Mutating a nanobody against a fructose-like EIIB protein

A tyrosine on a short strand, with another tyrosine on one side and a glutamate on the other, marks this site on PTS system fructose-like EIIB component 1 from Eubacteriales. Nearby helices add hydrophobic side chains and more glutamates. All structures and outcomes here are computed predictions, untested by experiment.

Target sequence: MNKNIVAICENEASAKSLQQAALELGFNVKYEVQAKSAIKNELSEKDINEAAIVLFVISYDVEDIEKIERFIDREYYEVEPQYVINDAKAVLKEISSELN

Starting nanobody: DVQLVESGGGLVQPGGSLRLSCAASGFSISRLDVGWFRQAPGKEREFIGAISADGGIKYYAISERGRFTISRDNSKNTLYLQMNSLRPEDTAVYYCAAKPGDSPEFYVEEEYDYWGQGTLVTVSS

Structure prediction before any mutation:
Amino acid sequence: MNKNIVAICENEASAKSLQQAALELGFNVKYEVQAKSAIKNELSEKDINEAAIVLFVISYDVEDIEKIERFIDREYYEVEPQYVINDAKAVLKEISSELN
Amino acid sequence: DVQLVESGGGLVQPGGSLRLSCAASGFSISRLDVGWFRQAPGKEREFIGAISADGGIKYYAISERGRFTISRDNSKNTLYLQMNSLRPEDTAVYYCAAKPGDSPEFYVEEEYDYWGQGTLVTVSS
């Protein structure tokens, strides 16, 4: 089963919560952070192509994600950053149930 | 007494926007996963996307750059589909549907217990 997840996170707090939860649940998360307009830790094409799940951890519109065209044909999940900060494990369990 | 009613459909030009509403009556949607489907003429009904019962997670199967946005307003017992950058291929009857929040699959029609009657969206120049 492919356990690779790529995420675009609005802030470092949600990214770190997600990464810690993924480690505990046995998922491989690679993330980038898009605060305002700068991309930190930009995901590679290989990272995106290998991922089973695309997750956007944002409070703004998906259309406003920088370089959103990298995901033009991908199905994706969207979640508010505070939900991930509050309980990243619950989020991961919910989205991973769709892989079965 | 228990029903979902879609509204907001109509004729729109390519590149336009349209907001569909789905009002629930006779039951509360607060514990249900809620989804949108569409059926184009001569085609099978297809899943667009859904929002989870806990309200925190959205999933989109038809999402091309995020031009469709699903939302809910529990105070009005209503859910919405915002459609932007519409194209002729989006012409279809649009349905809202609800299923138990403990059902694991958003995209499986047979999991949805409640269905609206549909609202027609026509995208034509």

Numbering is sequential along each chain, and mutations are always in the binder. At the start, binder K58 and Y60 form backbone hydrogen bonds with target E78 and Y76, on either side of that tyrosine, Y77. The binder's CDR2 loop supplies positions 52 to 59 below, and CDR3 supplies 99 to 108.

Mutant 1. Do I to V at position 57 and F to W at position 106 make this a weaker binder? I57 rests against target V91, E94 and I95, and F106 against target Y77 and E98.

Prediction: No, binding is about unchanged, and the start remains the running best. Each new residue packs only against target E94, at no evident net cost.

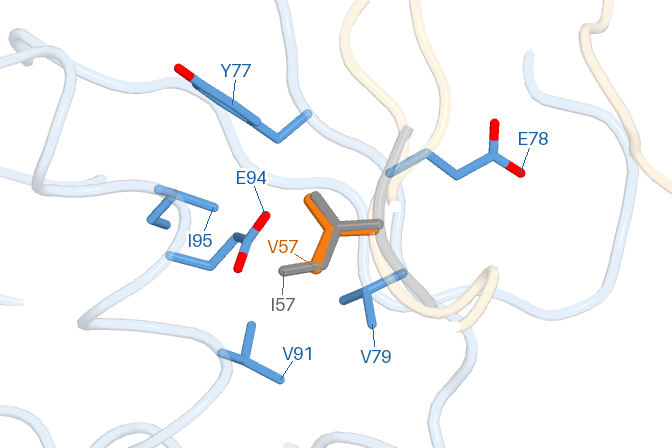
I to V at position 57, with the old side chain gray, the new one orange and target residues, including V91, E94 and I95, blue. These views use one predicted model apiece and draw its polar contacts as dashes; a bond that most other predictions lack is treated as absent in the text.

Mutant 2. Is binding preserved with P to S at position 104 and F to W at position 106? P104 grazes target S97 and E98, while F106 lies against target Y77 and E98.

Prediction: Preserved and improved, so both mutations are carried forward. The new residues make only light contact, but hydrogen bonds appear from binder N84 to target E63 and, through backbone, from binder E105 to target E98. Removing proline may let the loop settle, though that mutation is never tested alone.

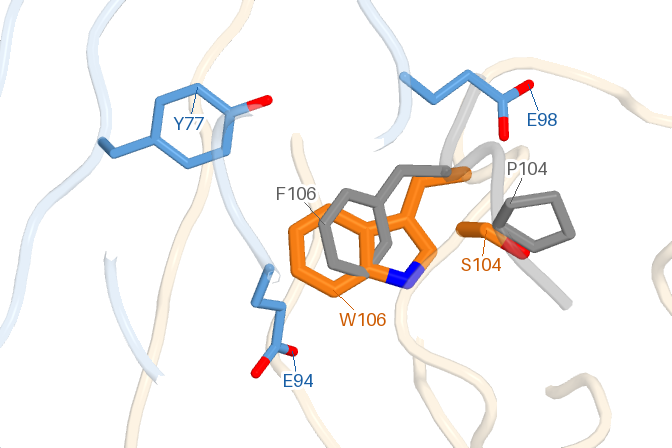
P to S at position 104 and F to W at position 106, near target Y77, E94 and E98.

Mutant 3. What is the impact of D to L at position 54, G to W at position 55 and G to F at position 56? D54 has a backbone hydrogen bond to target Y83, which both glycines brush.

Prediction: Strongly negative, most likely. W55 gains packing against target Y83, D87, A90 and V91, but the hydrogen bond goes and binder D33 nears the like-charged target E94. The turn may not accommodate so much bulk.

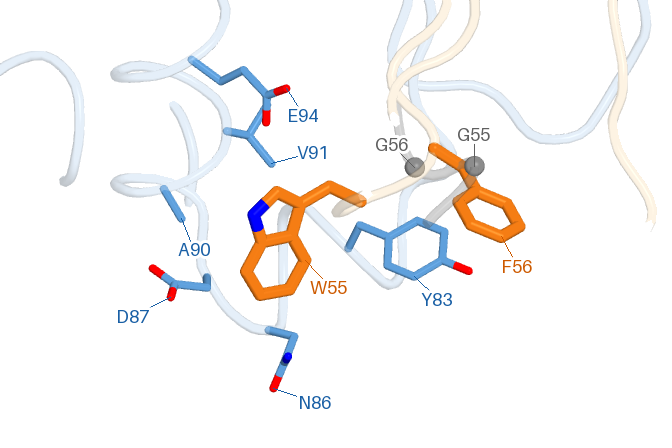
G to W at position 55 and G to F at position 56 near target Y83, D87 and V91, with the old binder laid onto the new pose.

Mutant 4. Which way does binding move with Y to R at position 59, S to D at position 103 and E to F at position 105? Y59 hydrogen-bonds to target E75 and leans on target Y77, S103 skims target E94 and S97, and E105 has its backbone bond to target E98.

Prediction: Sharply downward. No reliable bound arrangement emerges, so there are no contacts to explain the fall.

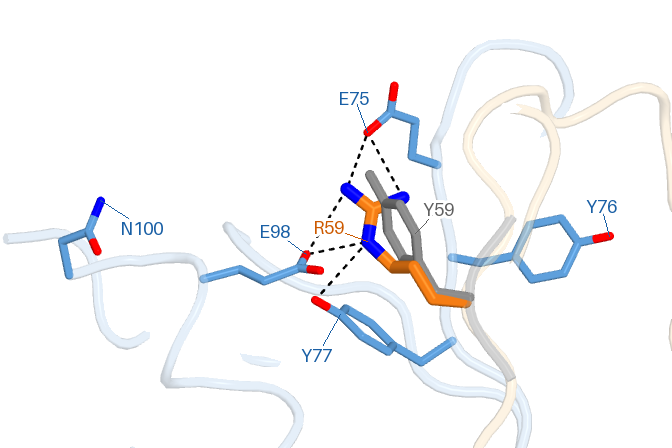
Y to R at position 59, near target E75, Y77 and E98.

Mutant 5. Would a design with I to Y at position 57 and K to N at position 58 beat the running best? I57 touches target V91 and E94, and K58 pairs with target E78.

Prediction: Probably not; it would fall far short. The binder cannot be placed with confidence. Tyrosine may be too large here, but either mutation could be responsible.

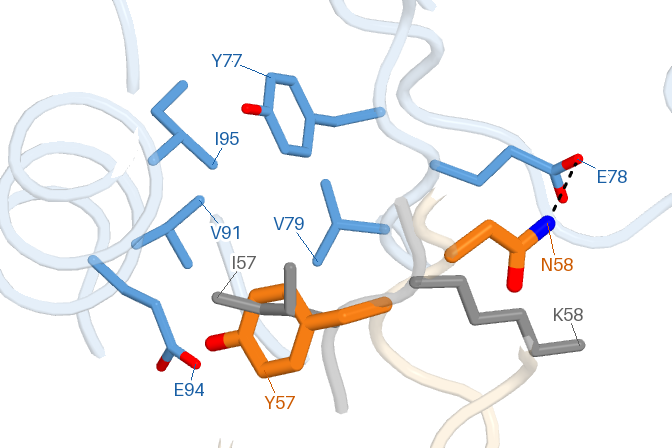
I to Y at position 57 and K to N at position 58, near target E78, V91 and E94.

Mutant 6. Do I to R at position 57, K to L at position 58 and E to R at position 105 weaken binding? The old residues meet target V91 and E94, E78, and E98, respectively.

Prediction: Yes, greatly, and the binder finds no dependable placement. Arginine might seem suited to an acidic target, but position 57 faces a partly hydrophobic patch that may resist charge.

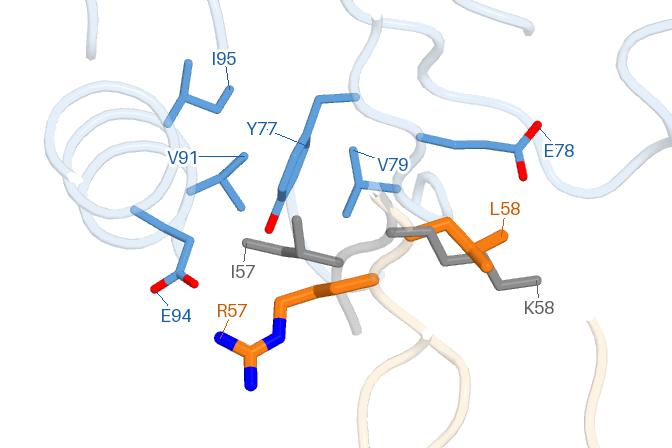
I to R at position 57 and K to L at position 58, near target E78, V91 and I95.

Mutant 7. Does binding survive S to D at position 52 and I to L at position 57? S52 has no consistent contact, and I57 sits against target V91 and E94.

Prediction: Yes, it is essentially preserved, and the running best stands. L57 meets target Y77, E94 and I95, and CDR3 gains contacts. Repulsion between binder D52 and target E94 may offset those gains.

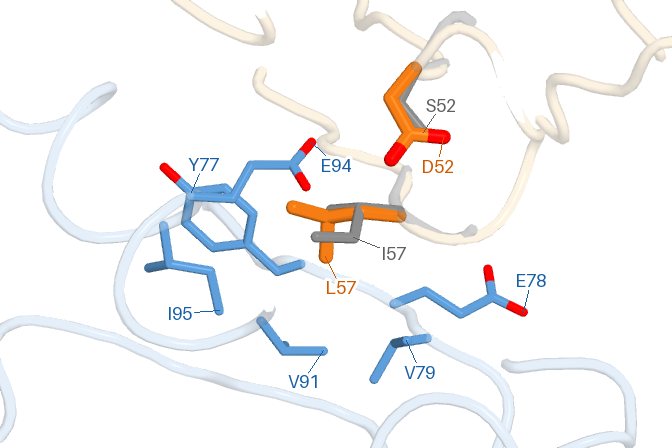
S to D at position 52 and I to L at position 57, near target Y77, E94 and I95.

Mutant 8. How do G to N at position 55, I to V at position 57 and Y to R at position 59 affect binding? G55 brushes target Y83, I57 meets target V91 and E94, and Y59 engages target E75 and Y77.

Prediction: Very negatively, most likely. Yet N55 hydrogen-bonds to target E94, V57 packs broadly, and R59 forms salt bridges with target E75 and E98. Losing the tyrosine ring and binder E105's backbone bond may outweigh all this.

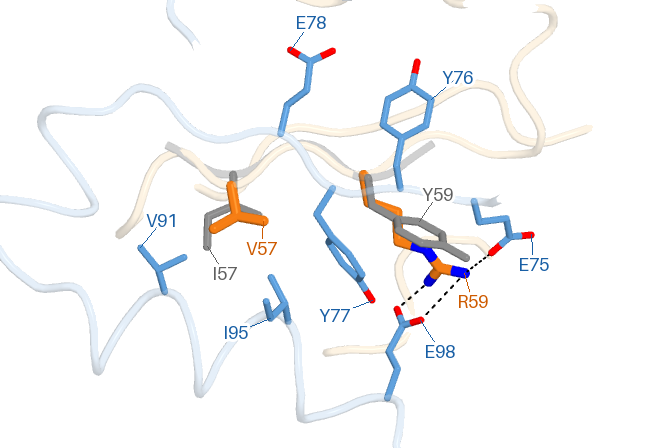
I to V at position 57 and Y to R at position 59, near target E75, Y77 and E98.

Mutant 9. Where does binding go with D to Q at position 54 and I to V at position 57? D54 makes a backbone hydrogen bond with target Y83, and I57 contacts target V91 and E94.

Prediction: Steeply downward. That bond and binder E105's backbone bond vanish, although binder S52 gains a hydrogen bond to target E94. Since mutant 1 tolerates V57, the loss of D54 is the likelier cause.

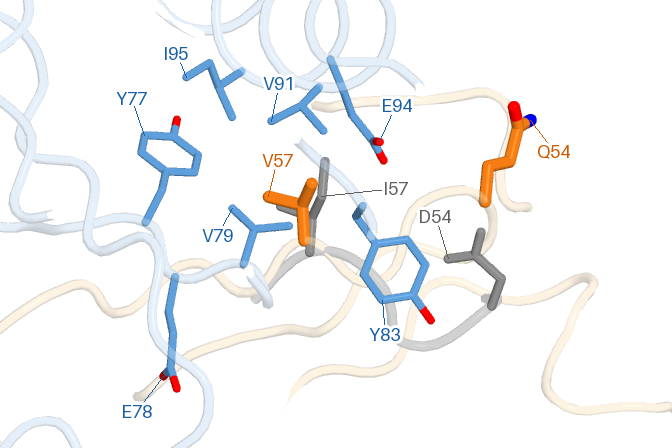
D to Q at position 54 and I to V at position 57, near target Y83, V91 and E94.

Mutant 10. If built, would Y to M at position 59 outdo the running best? Y59 lies against target E75 and Y77 and hydrogen-bonds to the former.

Prediction: Probably not; it would trail by a wide margin. M59 touches the same residues without the hydrogen bond, and binder N84 loses its bond to target E63. This single mutation suggests that tyrosine's hydroxyl, ring or both matter.

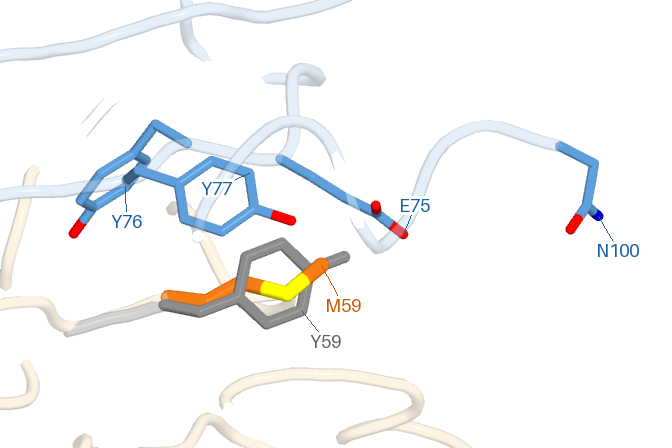
Y to M at position 59, near target E75, Y76 and Y77.

Mutant 11. Is the binder weaker with I to Y at position 57 and K to S at position 58? I57 rests on target V91 and E94, and K58 runs alongside target E78.

Prediction: Yes, much weaker, with no convincing bound structure. As in mutant 5, crowding by tyrosine and removal of a positive charge beside target E78 are both plausible causes.

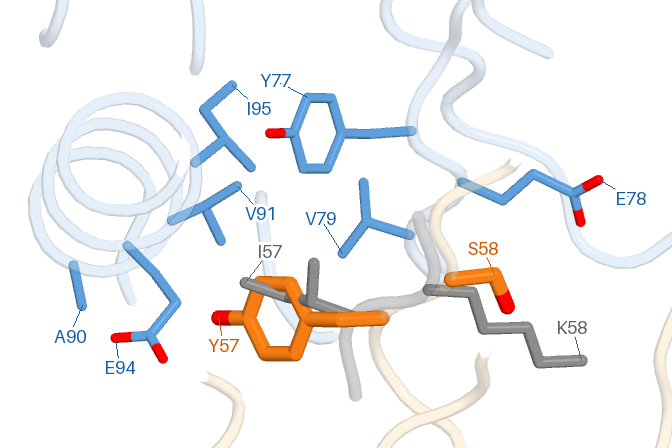
I to Y at position 57 and K to S at position 58, near target E78, V91 and E94.

Mutant 12. Is binding preserved with G to V at position 56? G56 only skims target E78, V79, E80 and Y83.

Prediction: Preserved and improved, and V56 joins the running best. Valine packs against target Y83, probably covering ring surface that glycine, lacking a side chain, leaves open.

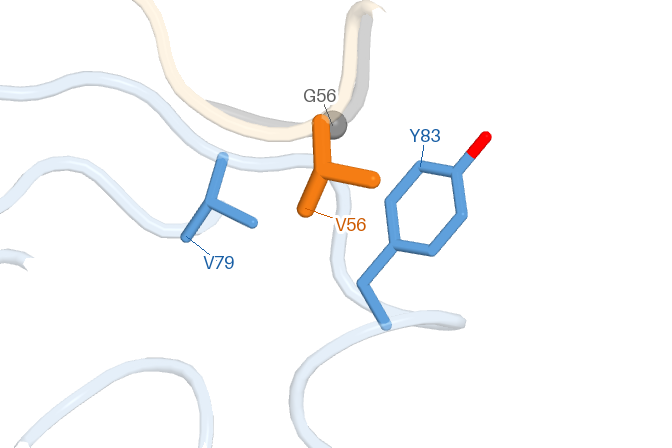
G to V at position 56, near target V79 and Y83.

Mutant 13. How would you describe the impact of V to I at position 56 and I to M at position 57? V56 contacts target Y83, and I57 now meets target V91, E94 and I95.

Prediction: Negative, most likely. I56 still touches target Y83 and M57 adds target Y77 and V79, so the contacts do not explain the decline.

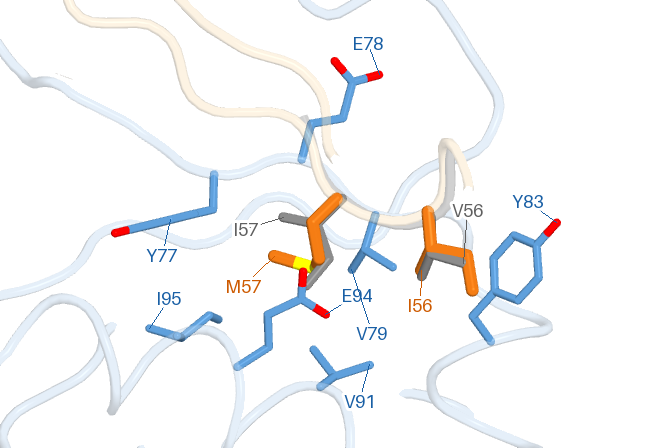
V to I at position 56 and I to M at position 57, near target Y77, V79 and Y83.

Mutant 14. Which direction does binding take with S to K at position 52, Y to V at position 59 and E to R at position 105? S52 grazes target E94, Y59 engages target E75 and Y77, and E105 now just brushes target E98.

Prediction: Far downward. K52 forms a salt bridge with target E94, but binder S103 loses its hold there and V59 lacks the hydrogen bond to target E75. Mutant 10 suggests that losing tyrosine could be enough.

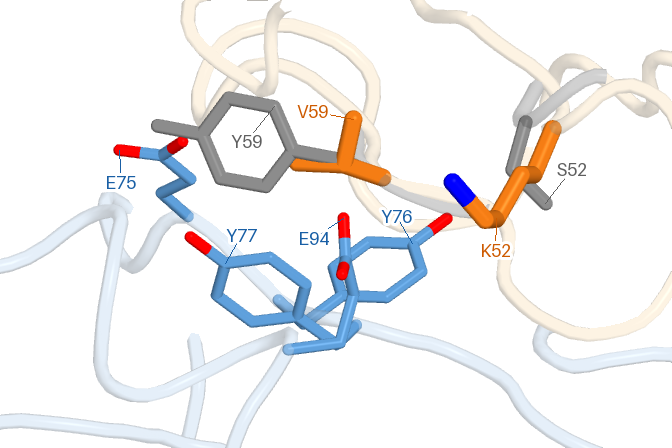
S to K at position 52 and Y to V at position 59, near target E75, Y77 and E94.

Mutant 15. Would S to T at position 52, V to W at position 56 and Y to V at position 59 beat the running best? S52 lightly touches target E94, V56 covers target Y83, and Y59 meets target E75 and Y77.

Prediction: Probably not; it would lag far behind. W56 stays against target Y83, but V59 keeps only target Y77, and binder S103 releases target E94. The missing tyrosine is again a likely contributor.

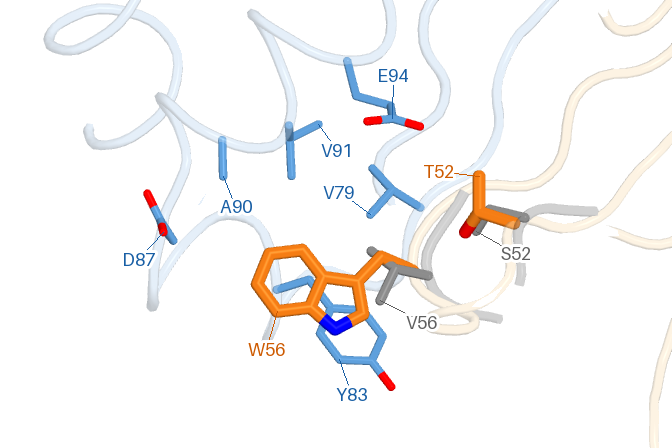
S to T at position 52 and V to W at position 56, near target Y83 and E94.

Mutant 16. Do K to M at position 99, E to G at position 105 and V to I at position 108 make a weaker binder? E105 grazes target E98, and the others have no lasting contact.

Prediction: No, a stronger one, and all three are kept. G105 makes a backbone hydrogen bond with target E98, while M99 and I108 stay out of steady contact. Binder S63 gains a bond to target Y76, and binder S103 loses one to target E94. Removing a negative charge beside target E98 may help, though no mutation is isolated.

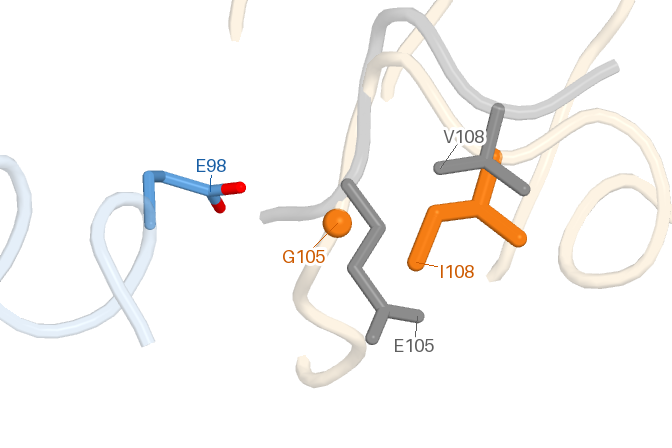
E to G at position 105 and V to I at position 108, with target E98.

Mutant 16 is the overall best, predicted to bind far better than the start. It carries V56, M99, S104, G105, W106 and I108.

Final sequence: DVQLVESGGGLVQPGGSLRLSCAASGFSISRLDVGWFRQAPGKEREFIGAISADGVIKYYAISERGRFTISRDNSKNTLYLQMNSLRPEDTAVYYCAAMPGDSSGWYIEEEYDYWGQGTLVTVSS

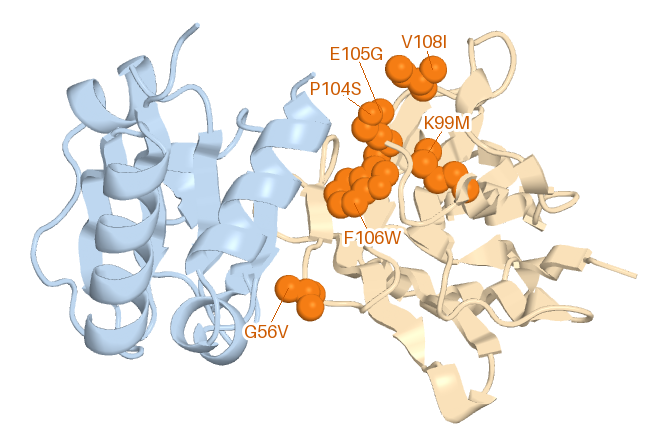
The final complex, with the target pale blue, the binder pale orange and side chains that differ from the start as orange spheres.

The predictions favor a binder that pairs the backbone of K58 and Y60 with the target strand and keeps tyrosine at position 59 against target E75 and Y77. They favor valine at 56 against target Y83, a modest branched hydrophobic residue such as isoleucine at 57, and probably aspartate at 54. In CDR3, the favored combination is small residues at 104 and 105 with tryptophan at 106, all gathered around target E98.

They argue against replacing binder Y59 and, less certainly because the mutations come in groups, against bulk across positions 54 to 56 or tyrosine or arginine at 57 with loss of K58. Despite the target's many glutamates, new salt bridges do not rescue predicted binding in the mutants that give up Y59.